The starting design is a 78-residue helical minibinder aimed at a DUF985 domain-containing protein from Eubacteriales.

Target sequence: MRLTNGLPDYRFCTDTVTVYHAAFQPEFSCRRTVLNGVYLDERDAAGADAIGTTGQRYCFLLAPCGGWRPVWRPGGAGAQPEEHWFSLEPGDRVMPGEGPVIETAEQWRVFVPAAVPGLAVIREVAAKRLGGQVRHVEAQTEWYKKW

Starting design: GERRRRLRRLRELLERYGEDNPLEVAAFQLAVLLRFSQRDYGRKTIVAAEALDRETDPARKRAAVARAIKLLRAQFVP

Folding the sequences together gives this model.
Amino acid sequence: MRLTNGLPDYRFCTDTVTVYHAAFQPEFSCRRTVLNGVYLDERDAAGADAIGTTGQRYCFLLAPCGGWRPVWRPGGAGAQPEEHWFSLEPGDRVMPGEGPVIETAEQWRVFVPAAVPGLAVIREVAAKRLGGQVRHVEAQTEWYKKW
Amino acid sequence: GERRRRLRRLRELLERYGEDNPLEVAAFQLAVLLRFSQRDYGRKTIVAAEALDRETDPARKRAAVARAIKLLRAQFVP
Repeated sequence: MRLTNGLPDYRFCTDTVTVYHAAFQPEFSCRRTVLNGVYLDERDAAGADAIGTTGQRYCFLLAPCGGWRPVWRPGGAGAQPEEHWFSLEPGDRVMPGEGPVIETAEQWRVFVPAAVPGLAVIREVAAKRLGGQVRHVEAQTEWYKKW
Repeated sequence: GERRRRLRRLRELLERYGEDNPLEVAAFQLAVLLRFSQRDYGRKTIVAAEALDRETDPARKRAAVARAIKLLRAQFVP
């Protein structure tokens, strides 16, 4: 298969997720970003440990960037007012589909994996480059017990 | 179903990835496909994907591409 213009093929990325980034200074805010065309896969954590790891899961998230998709701008760096962008950072919360709007610190406090099916916390993020440009971002969540 | 048909189609196209695309592009795409893989060896696929990311020597990168193709084909065999 010949890749279009030497660009990666992300047609396997057919999931939708919502990413939440909260800030508390100077006051509470929560950026909610719905990402289409991503890959979200729930995986077994260690697998081999017969004690205490039964039911431990994490998610692998692959989020392609640019083109018809938003551009990845960690911390919002360099984002223009009308630009479609997203940030995916350790500590962000992510869930499948289109999640609720979170407007207050109190709503945020109870918006946790233990209370919300499918919600997970991003632990690690890695940007992947081809031709000097970030083509997608990969992330793993913290471990959680499956609902 | 639809997923099985897509996987079969992909397996058929993998044989030509190195011939149809520049080596760097093929290596990048195969690393994506390895991370997409659902079969038994997340560790084997992670190691293979990291090799594709890291290798800068053309001969070693070509070998990593060939190995990635073998792993992906084996994971889609009925």

Structures and outcomes here are computed, not measured: each effect reflects how a model rates the predicted interface.

The binder's second helix lies across the target's strands and its long N-terminal loop, presenting F28, Q29, V32, R35 and F36. The first helix and the loop after it meet the target's M1, R2, L3 and F12, while D53 on the third helix pairs with target K128. Each candidate is built on the best design so far and compared with it.

The first candidate combines E24H and L33E on the second helix with D53E. Binder E24 rests against target L130, L33 has no steady partner, and D53 makes that salt bridge to target K128. Predicted affinity falls sharply. The model can no longer place the binder reliably, and the loss cannot be pinned on any one replacement.

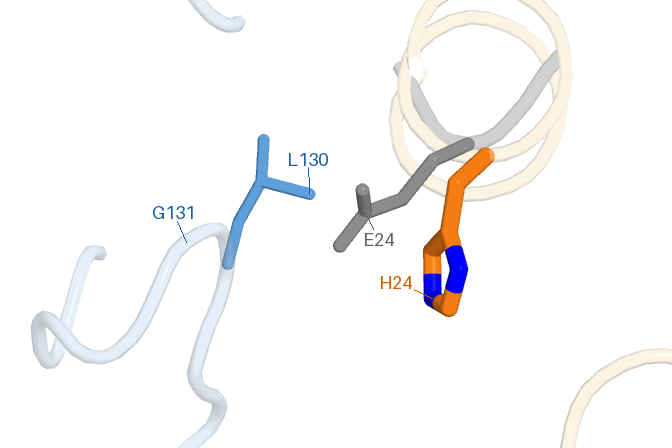
E24H beside target L130 and G131, with the old side chain gray, the new one orange and target residues blue. Each close-up shows one of several predicted models, with close polar atoms joined by dashes; a bond that most other predictions lack is treated as absent in the text.

Next is F28L, in the second helix, where the phenylalanine nestles among target P8, K128, R129, L130, R135 and H136. This candidate is far less likely to bind, by the model, and has no dependable pose. Leucine is still hydrophobic, but it probably cannot cover this surface as a broad, flat ring does.

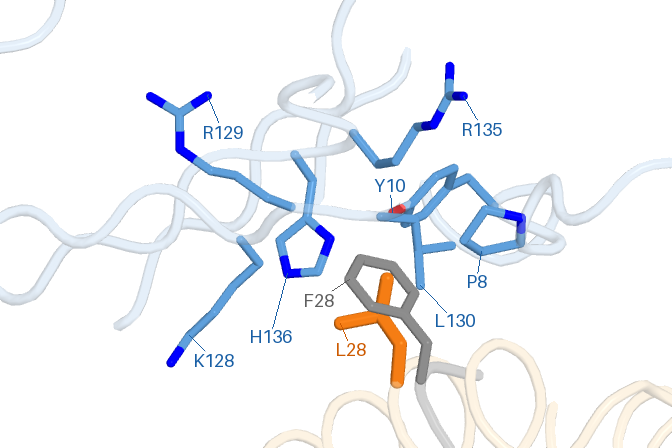
F28L among target residues including P8, K128, L130 and H136.

F28Q puts a polar amide in place of the same ring, between the target's P8 and its strands. Again predicted affinity plunges, and no clear binding arrangement emerges. Glutamine likely gives up the ring's packing while bringing a group that is costly to bury.

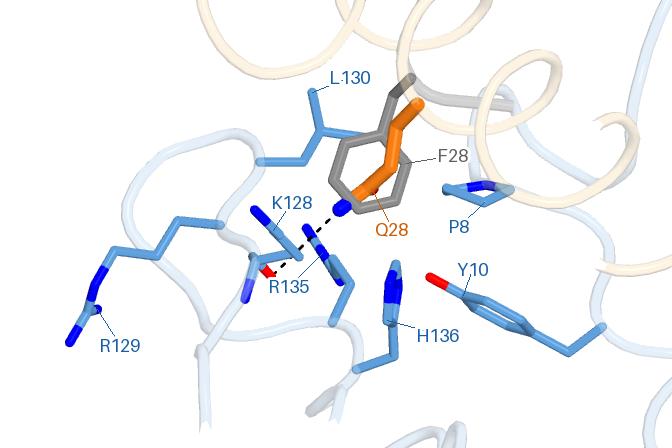
F28Q with target P8, Y10, L130, R135 and H136 around it.

R6G removes a first-helix side chain that only grazes target F12 and T14. Predicted affinity holds about level, and the starting design stays. Glycine makes no steady contact, binder L10 loses touch with target F12, and binder R9 comes near target R11. The arginine apparently contributes little at this stage.

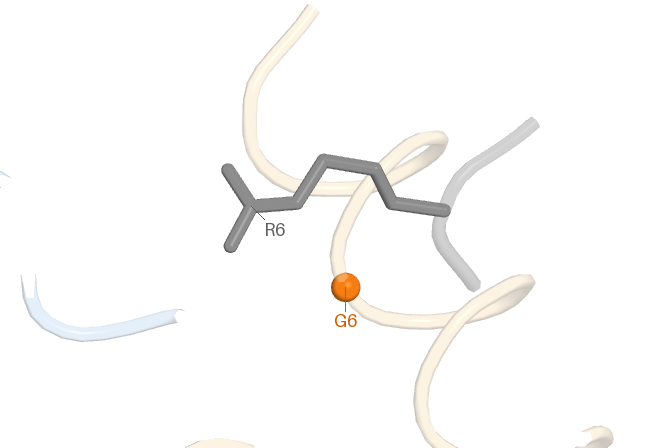
R6G, with the old binder laid onto the new pose and no target residue close enough to draw.

R35Y changes a second-helix arginine that forms a salt bridge with target E138, leans on F60 and sits near K128, while its backbone hydrogen-bonds to target R43. The model finds binding much less likely and cannot settle on a pose. Tyrosine has no positive charge to offer target E138, and its rigid ring may fit poorly where a flexible chain lay.

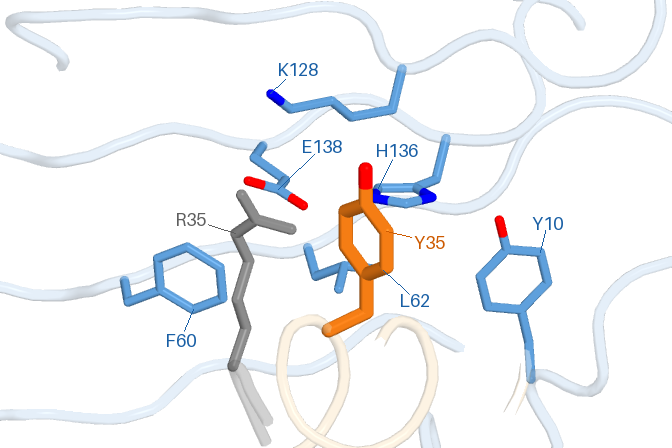
R35Y laid onto the earlier design's pose, near target F60, K128 and E138.

Late in the first helix, R16E reverses the charge of a residue that just brushes target M1. Predicted affinity rises, making this the best design so far. The glutamate lies against M1 and hydrogen-bonds to its backbone, while binder F36 trades target F12 for L61 and E138. A firmer hold on the target's N-terminus may be what helps in this particular setting.

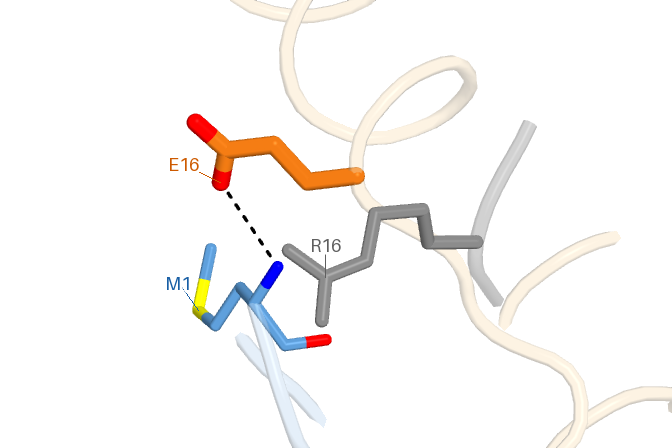
R16E beside target M1, with the old binder laid onto the new pose.

N21T alters the loop before the second helix, where asparagine touches target L3 and hydrogen-bonds to its backbone. The candidate is more likely to bind, by the model, so T21 is carried forward with E16. Threonine stays against L3 but drops the hydrogen bond. Its branched shape might suit the loop, though the contacts do not explain the gain.

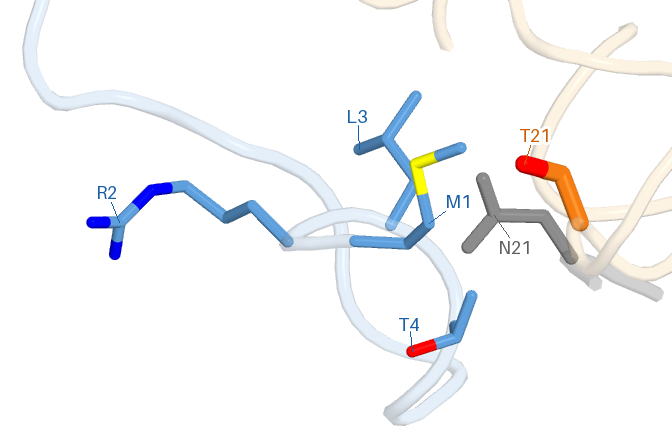
N21T alongside target M1, R2, L3 and T4.

E16D, V32R and S37K arrive together. Binder E16 touches target M1; on the second helix, V32 skims target F12, L62, H136 and E138, and S37 skims target R43. Predicted affinity drops steeply. The binder shifts, with R32 reaching target Y10, H136 and the D9 backbone, while D16 and K37 find no steady partners. Binder Q29 loses its own bond to that backbone. The bulky arginine may force the move, but it is never tested alone.

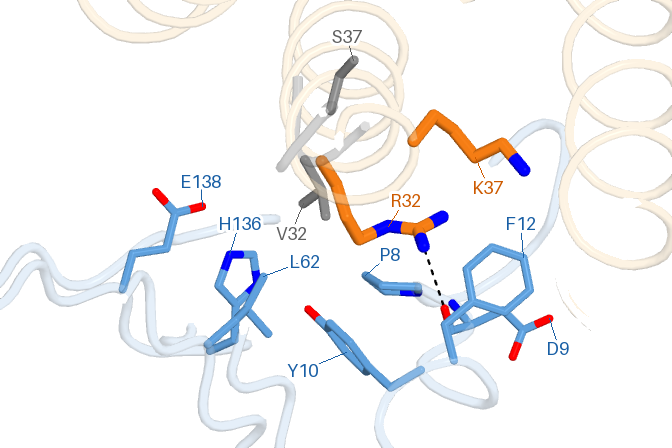
V32R and S37K, with target residues including D9, Y10, F12 and H136.

R43E reverses a charge on the binder's third helix, at a position with no lasting target contact. Predicted affinity falls. The glutamate has no steady partner either, so direct contacts offer no explanation.

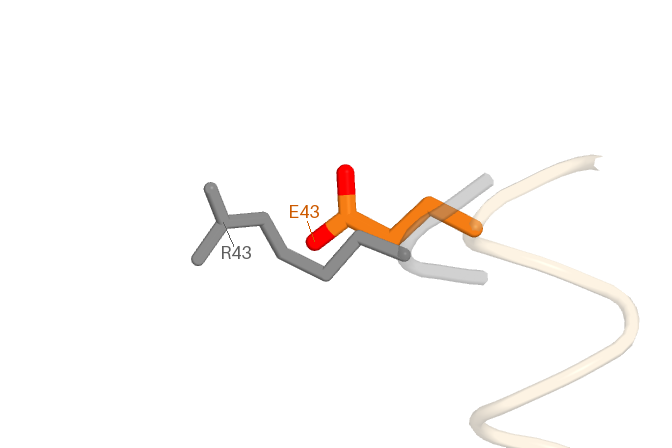
The binder's R43E, with no target residue near enough to draw.

Another candidate joins R9M in the first helix, Y17I in the following loop and F36A in the second helix. Neither R9 nor Y17 steadily touches the target, whereas F36 presses against target Y39, F60, L61, L62 and E138. Predicted affinity rises sharply, and all three replacements enter the best design so far.

Binder M9 now lies on target R11 and F12, and I17 meets target L3. A36 tucks against target F12 and Y39, with backbone hydrogen bonds to Y39 and R43. Binder L13 also gains target R11, and R35 regains target F60. Plausibly the small alanine lets the helix settle while the other two add nonpolar contact, but their shares cannot be separated.

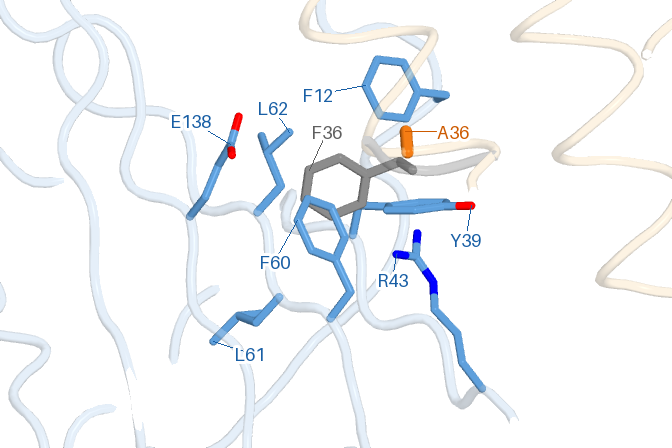
F36A amid target residues including F12, Y39, R43 and F60.

L13M swaps a first-helix leucine that rests on target D9, R11 and F12. Predicted affinity is essentially unchanged, so leucine stays. Methionine reaches the same residues, suggesting that either nonpolar chain can cover this patch.

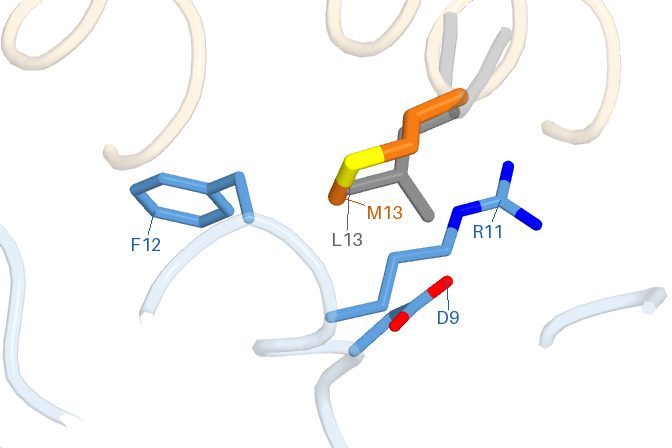
L13M against target D9, R11 and F12.

E16D shortens a side chain that now forms a salt bridge with target R11 while sitting near the like-charged D9. By the model, binding is about as likely as before, and the replacement is not kept. Aspartate preserves both the attraction and the repulsion. New contacts from binder Q38 to target Y58, and from binder R39 to target D41 and R43, bring no evident benefit.

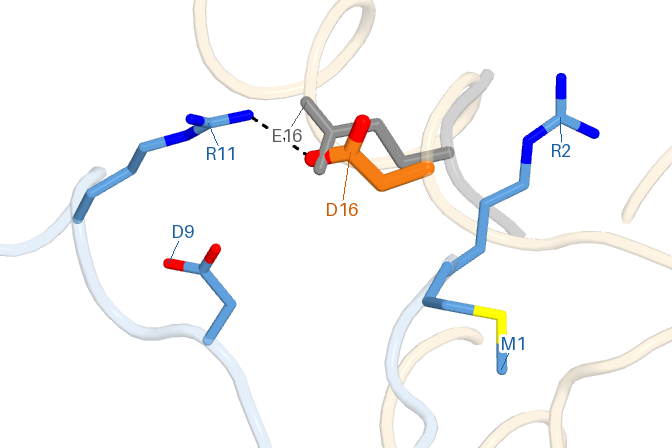
E16D near target M1, R2, D9 and R11.

E16S removes that charge from beside target D9 and R11 altogether. Predicted affinity again stays level, and E16 remains. The serine's backbone and binder T21 both hydrogen-bond to the backbone of target L3, while binder I17 loses its contact there. These gains and losses may simply cancel.

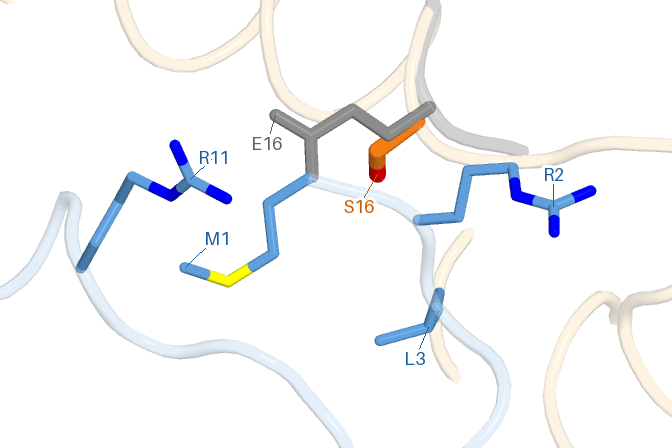
E16S with target M1, R2, L3 and R11.

R3V, I17F and T21K are tried as a set. Binder R3, early in the first helix, pairs with target D41, and loop residues I17 and T21 both touch target L3. The result is less likely to bind, by the model. V3 and F17 make no steady contact, and K21 only grazes target T4 and N5. Losing the salt bridge, the packing around L3, or both could be responsible.

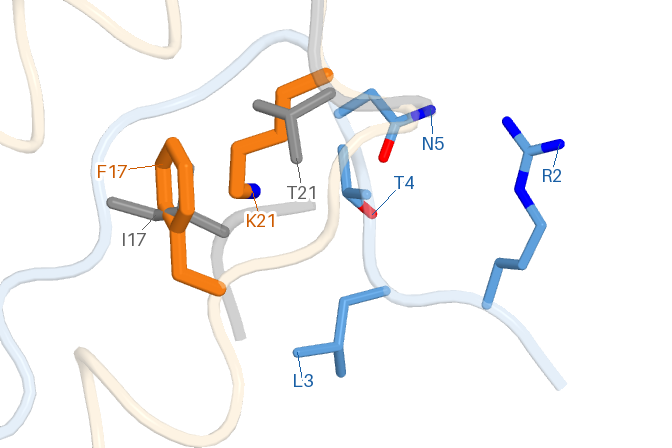
T21K and I17F near target R2, L3, T4 and N5.

L13M and R43E return, this time with K70E on the fourth helix. Of the old residues, only L13 has steady partners, target D9, R11 and F12. There is no clear change in predicted affinity, and none of the three is kept. M13 holds the same contacts, and neither glutamate engages the target. The earlier cost of R43E may therefore depend on the surrounding sequence.

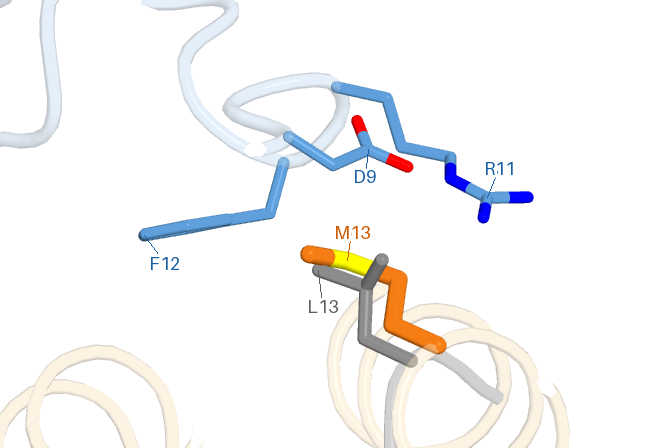
L13M beside target D9, R11 and F12.

E24V places a nonpolar residue early in the second helix, where glutamate lightly brushes target L130. Predicted affinity hardly moves, leaving E24 in place. Valine touches L130 just as lightly, so this position probably sits too near the rim to reward its hydrophobicity.

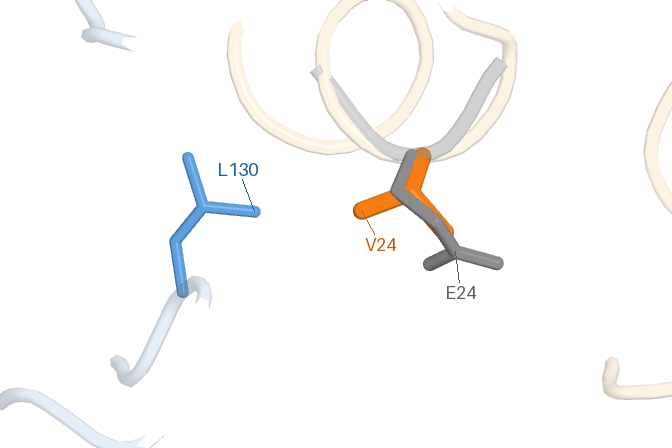
E24V next to target L130.

E16R restores the original arginine in place of the glutamate near target D9 and R11. The model rates binding about equally likely, so E16 stays. Arginine now pairs with target D9 and faces the like charge of R11. It also meets target M1 and L3, while binder I17 lets go of L3. With opposite target charges side by side, neither sign seems favored here any longer.

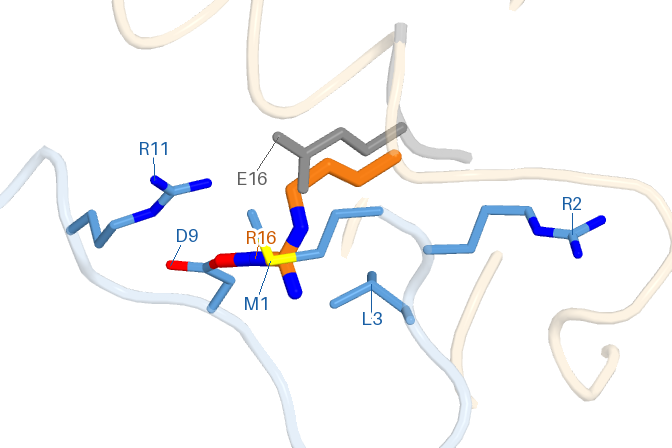
E16R among target M1, R2, L3, D9 and R11.

D20Q exchanges a loop aspartate resting on target T4 for a longer, neutral residue. Predicted affinity is much the same, and D20 is retained. Glutamine only skims T4, and binder I17 and T21 slip off target L3, which suggests some slack in how this loop sits.

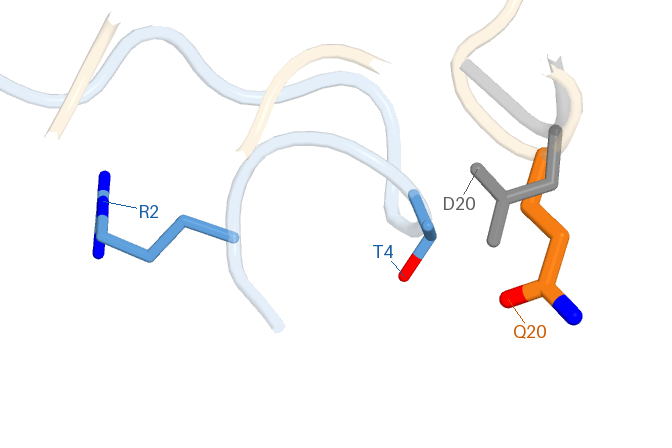
D20Q near target R2 and T4.

A36K introduces a long, charged chain where alanine fits against target F12 and Y39 and bonds through its backbone to Y39 and R43. Predicted affinity falls a long way. Lysine still touches F12 and Y39, but both hydrogen bonds are gone. Since phenylalanine could keep a backbone bond here, size is probably not the whole story; a positive charge near target R43 may also hurt.

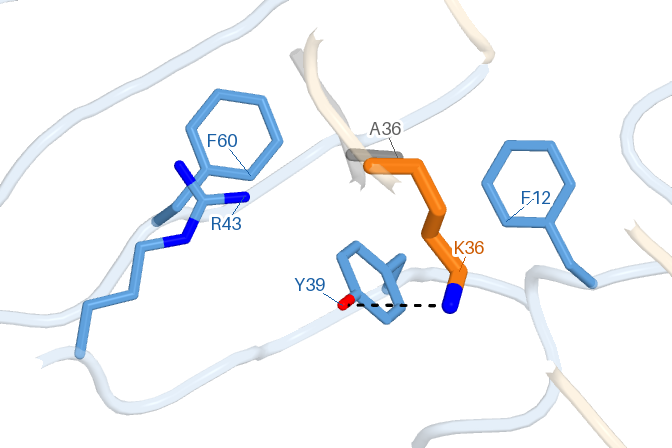
A36K with target F12, Y39, R43 and F60.

The best design overall carries R9M, R16E, Y17I, N21T and F36A. Its predicted affinity is far above that of the start, and the model is confident about its interface.

Final design: GERRRRLRMLRELLEEIGEDTPLEVAAFQLAVLLRASQRDYGRKTIVAAEALDRETDPARKRAAVARAIKLLRAQFVP

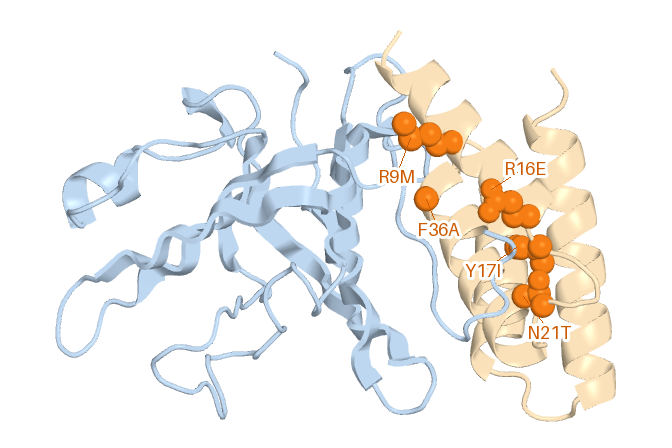
The whole final complex, with the target pale blue, the binder pale orange and the side chains that differ from the start as orange spheres.

The predictions favor a binder anchored by its second helix. Position 28 wants the phenylalanine ring among target P8, L130 and H136, and position 35 an arginine reaching target E138 and F60. Alanine suits position 36, at least alongside M9 and I17, with its backbone bonded to target Y39 and R43. Binder Q29 holds the backbone of target D9, and a compact V32 sits by target F12.

Around that core, the favored design covers target F12 with nonpolar side chains at 9, 10 and 13, and meets target L3 with I17 and T21. Binder R3, R6 and D53 pair with target D41, D15 and K128, respectively, though these bridges are not tested singly. Positions 16, 20 and 24 tolerate the single replacements tried in this design. What the predictions advise against is leucine or glutamine at 28, tyrosine at 35, lysine at 36 and, less certainly, a long charged side chain at 32.